Side-chain edits in a minibinder against the tape measure chaperone

The target was the tape measure chaperone, with the sequence: MCESLGEEPNPEVLKRFVEIHDFPEIAQTALTIYNNLSDNYIPGDYPTYLGKDKSALLVFFDIYGVEDPDEKSLILQIINIFDSHAVAASRKRVEAAIKKSKMKSSSR

The starting binder had the sequence: NSPEEIRAYYQAAAVLVEGLEESQKYKEELKEAIEKGDEKKVRKIRRKKEKIRQKAVKKAKKVFDDYQKAVDAAQ

Computed backbone of the complex, before any changes:
Amino acid sequence: MCESLGEEPNPEVLKRFVEIHDFPEIAQTALTIYNNLSDNYIPGDYPTYLGKDKSALLVFFDIYGVEDPDEKSLILQIINIFDSHAVAASRKRVEAAIKKSKMKSSSR
Amino acid sequence: NSPEEIRAYYQAAAVLVEGLEESQKYKEELKEAIEKGDEKKVRKIRRKKEKIRQKAVKKAKKVFDDYQKAVDAAQ
């Protein structure tokens, strides 16, 4: 189909990545850092997930030897996109839980 | 996290890595344009790099959208 610009990844090639070590090393580093970052949320009966707390990011760049500004920017971009997915997924779960709770309350 | 969700994370990251690599091809041309003070060329190159970045971001988000559609279809 449309392969536009020639810079696009080939989706079929991306499907070949079945083991974690098959992915680019910087992608593995990004996910490792992401998993080590603390979670932020608004507390309450149904906590709202806000994504990762990035305040320690510079420390993790030092620990994992990430020195190139372009690589730092890439890792931050990767983490932000991970956050966008995780926040959206958490919101769906919370909204479903609230809807279920309200249905139980009103069924009297 | 499921193996499928972990793979989606890695696939999205790989797409973004590829975008950076493509954008880096313009690094020296941009540096030369800045040193010459060729403001029109600097703006043109920066716009091209930004388009590459935005396209990579769109593709990375599509990886997650496709994953979520598969999850929704299984439920």

All structures and binding outcomes described here were computed, and none was measured.

1. The first mutant changed E to P at position 18 and was predicted to be severely damaging. Neither residue held a steady contact with the target, yet the binder shifted and its V17 left target L74. Proline cannot donate a backbone hydrogen bond, so it probably distorted the binder's first helix beside residues that did touch the target.

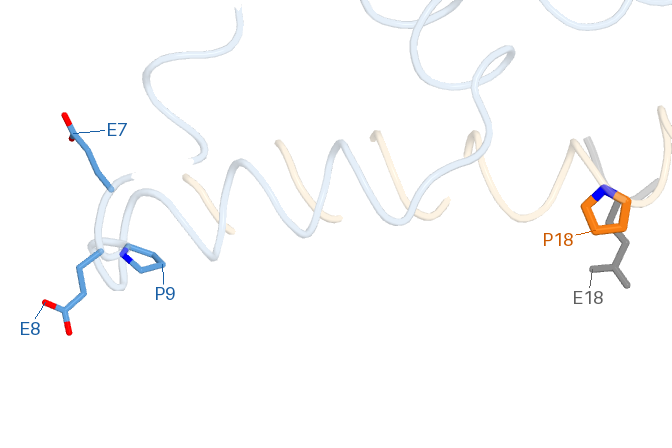
E to P at position 18 near target E7, E8 and P9, with the old side chain in gray, the new in orange and target residues in blue. The close-ups each come from a single predicted structure, whose polar contacts are dashed; the text follows the consensus of the predictions, so the two can differ.

2. With E to L at position 5 and K to S at position 55, the modelled interaction became much weaker. On the first helix, L5 exchanged a hydrogen bond to target H85 for contact with target F82. On the second, the short serine lost the lysine's contact with target E8. The binder moved, and either edit could have been responsible.

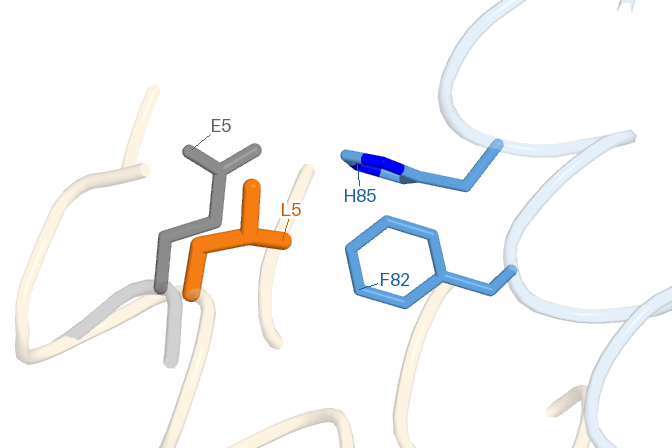
E to L at position 5, with target F82 and H85.

3. Changing Y to V at position 9 and K to Y at position 59 was predicted to be highly damaging. Binder Y9 had spanned target L31, F82 and H85, whereas valine reached only F82. Position 59 lost target P9, and the pose changed. Removing the broad ring at position 9 was a plausible cause, although it was not isolated.

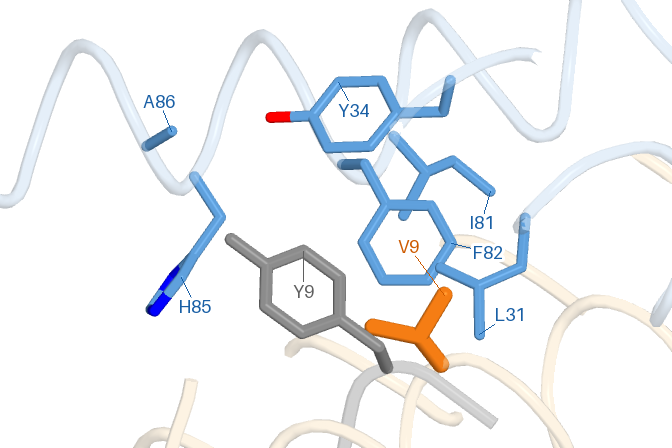
Y to V at position 9, with target L31, Y34, I81, F82, H85 and A86.

4. The edit E to K at position 22 was predicted to be tolerated, with essentially no change, and was not kept. Neither side chain engaged the target steadily, which may explain why reversing the charge mattered little. Binder R7 lost its hydrogen bond to the backbone of target F17, suggesting that this bond was dispensable.

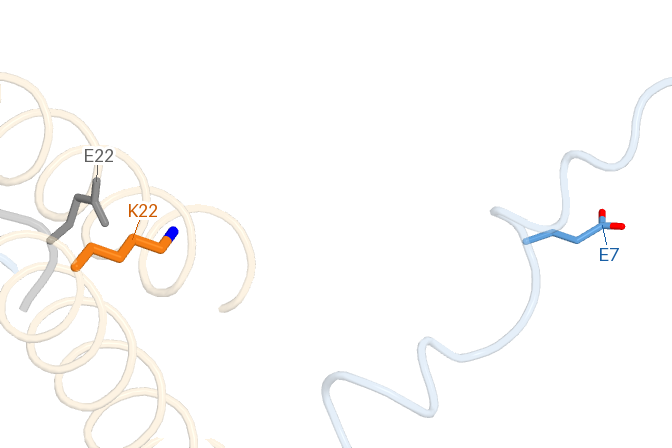
E to K at position 22, with target E7.

5. The modelled interaction weakened greatly with Y to V at position 67. This second-helix tyrosine had rested against target H85, which valine failed to hold. The binder shifted and its E5 also lost a hydrogen bond to that histidine, so the ring may have helped to seat this end of the binder.

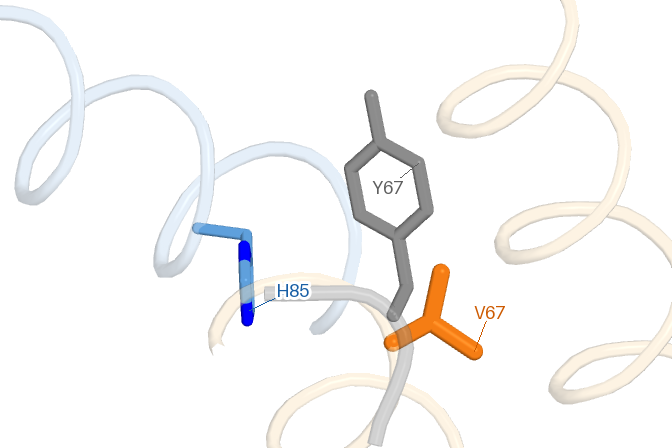
Y to V at position 67, with target H85.

6. A change from F to G at position 64 was predicted to be severely damaging. Phenylalanine had reached from the second helix to target I81, F82 and H85. Glycine touched none of them, and the binder settled differently. It probably left a nonpolar patch uncovered and may also have loosened the helix.

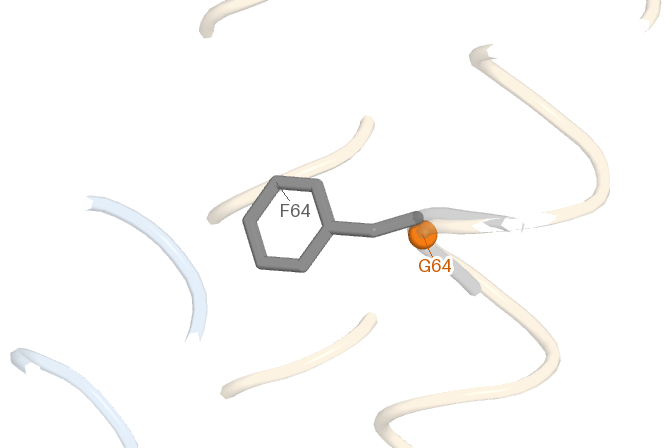
F to G at position 64, with the old binder superimposed on the new pose.

7. With F to V at position 64, the modelled interaction got weaker. Valine retained target I81 and H85 but lost F82, while binder Y9 lost target L31. A small hydrophobic side chain appeared to replace only part of the ring's surface.

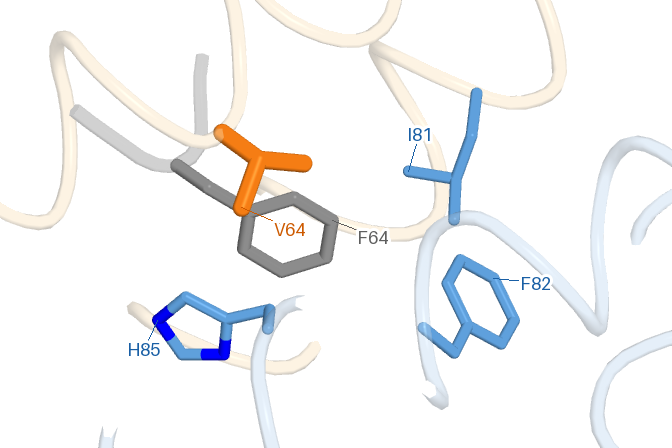
F to V at position 64, with target I81, F82 and H85.

8. Combining R to K at position 53 with Y to A at position 67 was predicted to be damaging. On the second helix, arginine had only grazed target Q77, and lysine formed a hydrogen bond to target S73. Alanine lost target H85, and the binder was displaced. This agreed with mutant 5 in suggesting a role for the tyrosine, but the two edits' contributions could not be separated.

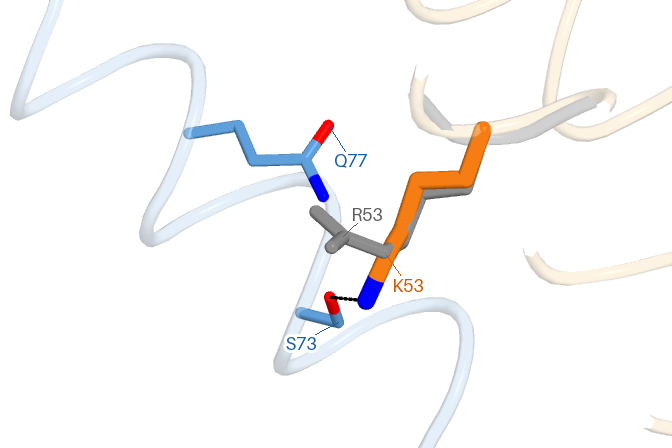
R to K at position 53, with target S73 and Q77 and the old binder superimposed on the new pose.

9. The edit Y to F at position 9 weakened the modelled interaction. Without its hydroxyl, the ring kept target L31 and F82, gained A30 and I78, and left H85 as the pose changed. The additional nonpolar contact did not compensate, perhaps because the hydroxyl had favored a ring placement better suited to the rest of the interface.

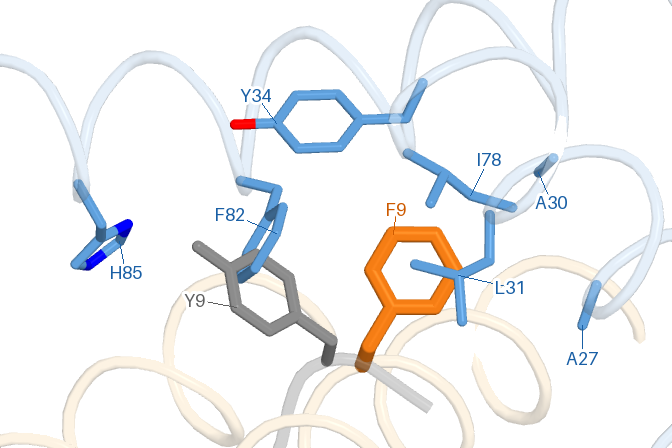
Y to F at position 9, with target A27, A30, L31, Y34, I78, F82 and H85.

10. The edit V to I at position 15 was predicted to be advantageous, and this mutant replaced the starting binder as the current lead. Valine had just brushed target L14, and isoleucine made no lasting target contact, although the distant binder Q68 gained target K92. The local contacts did not explain the gain. Isoleucine's greater helix propensity may have steadied the first helix.

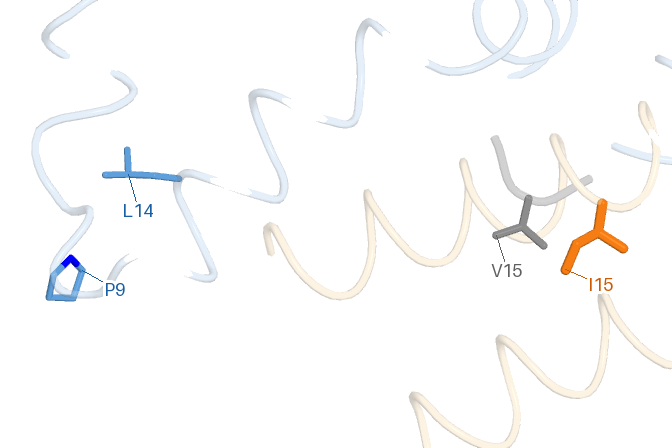
V to I at position 15, with target P9 and L14.

11. Introducing L to R at position 16 and Y to A at position 67 into the current lead was predicted to be severely damaging. Leucine had lain against target Q77, I78 and I81, and tyrosine against target H85. The mutant could not be placed reliably, so its contacts were unknown. A charge facing the two isoleucines may have compounded the loss of the ring.

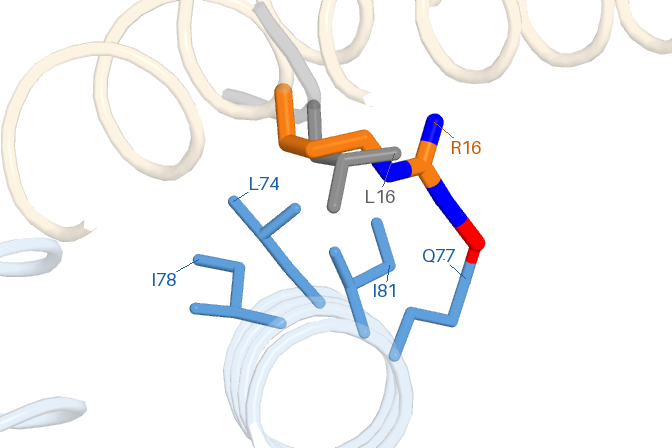
L to R at position 16, with target L74, Q77, I78 and I81.

12. The modelled interaction became weaker with F to I at position 64. Isoleucine kept target H85 but lost I81 and F82. Together with glycine and valine, it suggested that this site needed the reach and flat face of phenylalanine, beyond hydrophobicity alone.

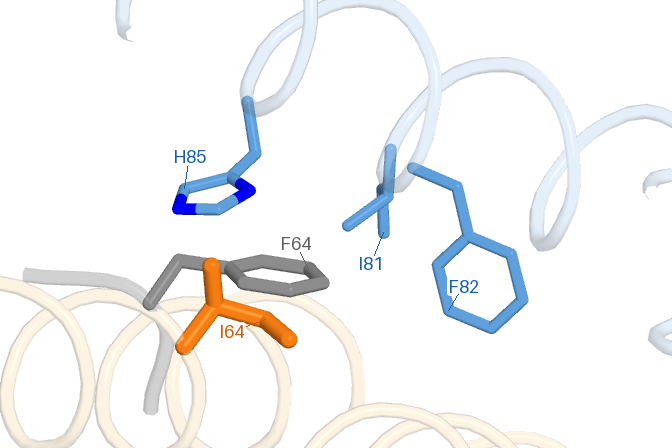
F to I at position 64, with target I81, F82 and H85.

13. Pairing L to P at position 20 with D to H at position 72 made the modelled interaction far weaker. Proline kept target L74 but lost D70, histidine gave up the aspartate's salt bridge to target K92, and the binder shifted. A distorted first helix, the missing charge pair on the second, or both could have accounted for the result.

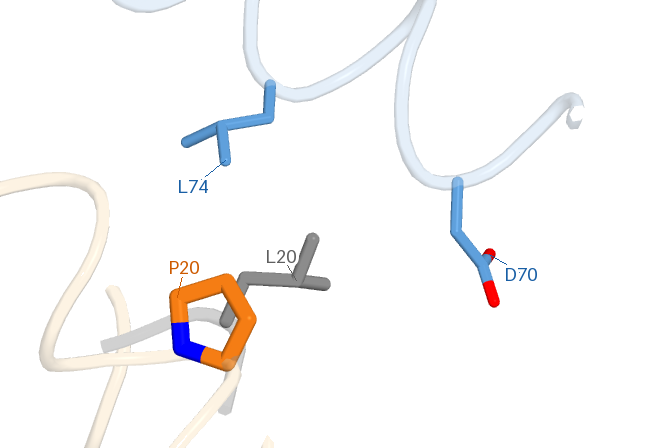
L to P at position 20, with target D70 and L74.

14. With Y to L at position 10, the modelled interaction got stronger, and the edit joined I15 in the current lead. Leucine preserved the tyrosine's contacts with target I20, F23 and L31 while dropping the polar Q28, and neighboring binder Y9 gained target Y34. A compact aliphatic side chain may have fitted this largely nonpolar patch more comfortably.

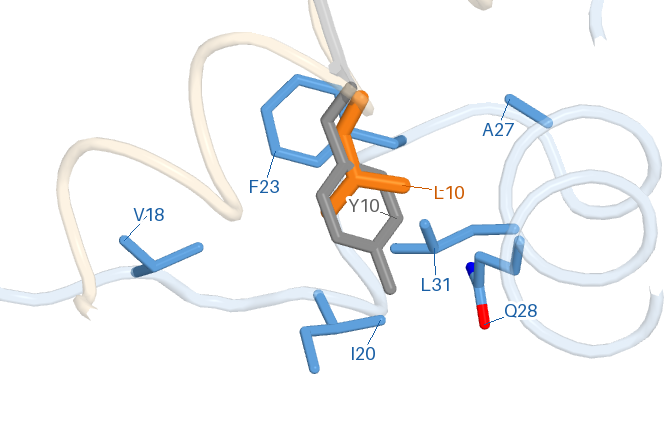
Y to L at position 10, with target V18, I20, F23, A27, Q28 and L31.

15. Changing V to Y at position 57 was predicted to be tolerated, leaving the modelled interaction about the same, and the current lead retained valine. Both side chains met target I81 from the second helix, but with tyrosine present, binder L16 lost that residue. The larger ring seemed only to redistribute the packing.

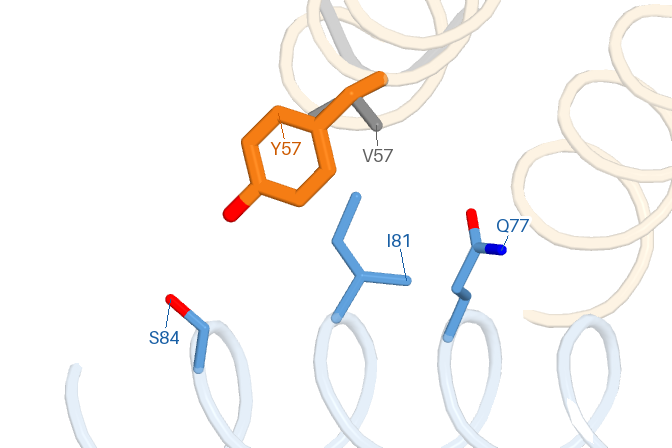
V to Y at position 57, with target Q77, I81 and S84.

16. The combination of L to F at position 16 and L to F at position 20 was predicted to be advantageous, and both edits were kept. Position 16 added target Q77 to I78 and I81, while position 20 added target D70 and E71 to L74. Nearby, binder R53 and K61 gained target Q77 and I81 respectively, as binder V17 and V57 lost target L74 and I81. The two rings, about one turn apart, probably covered the target helix more fully, though neither was tested alone.

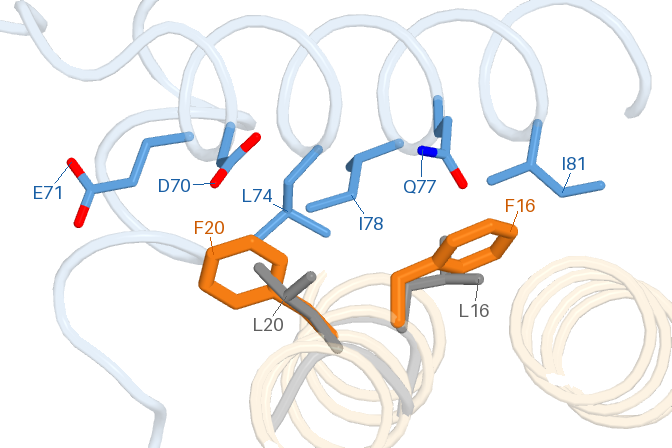
L to F at positions 16 and 20, with target D70, E71, L74, Q77, I78 and I81.

Mutant 16 was the best design overall, with a confidently modelled interface and a predicted interaction much stronger than that of the starting binder. It carried Y to L at position 10, V to I at position 15, and L to F at positions 16 and 20.

Its sequence was: NSPEEIRAYLQAAAIFVEGFEESQKYKEELKEAIEKGDEKKVRKIRRKKEKIRQKAVKKAKKVFDDYQKAVDAAQ

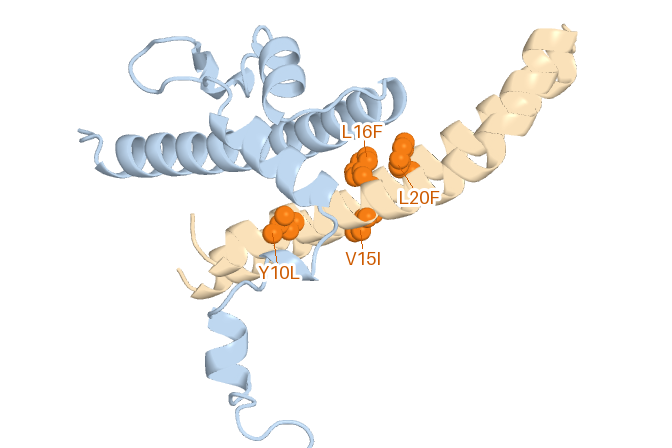
The final complex, with the target in pale blue, the binder in pale orange and side chains differing from the start as orange spheres.

Against this target, the predictions favored a largely hydrophobic face with side chains sized to each site. On the binder's first helix, this meant tyrosine at position 9 against target L31, Y34, F82 and H85, leucine at position 10 against target I20, F23 and L31, and paired phenylalanines at positions 16 and 20 along the target helix from D70 to I81. Isoleucine was preferred to valine at position 15 despite lacking a steady contact. On the second helix, they favored phenylalanine at position 64 over target I81, F82 and H85, and tyrosine at position 67 beside that histidine. An acidic residue at position 72 opposite target K92 may also have helped, although its contribution was never isolated. The predictions disfavored proline in the first helix, smaller side chains at positions 9, 64 and 67, and possibly a charge at position 16, while extra bulk at position 57 brought no benefit.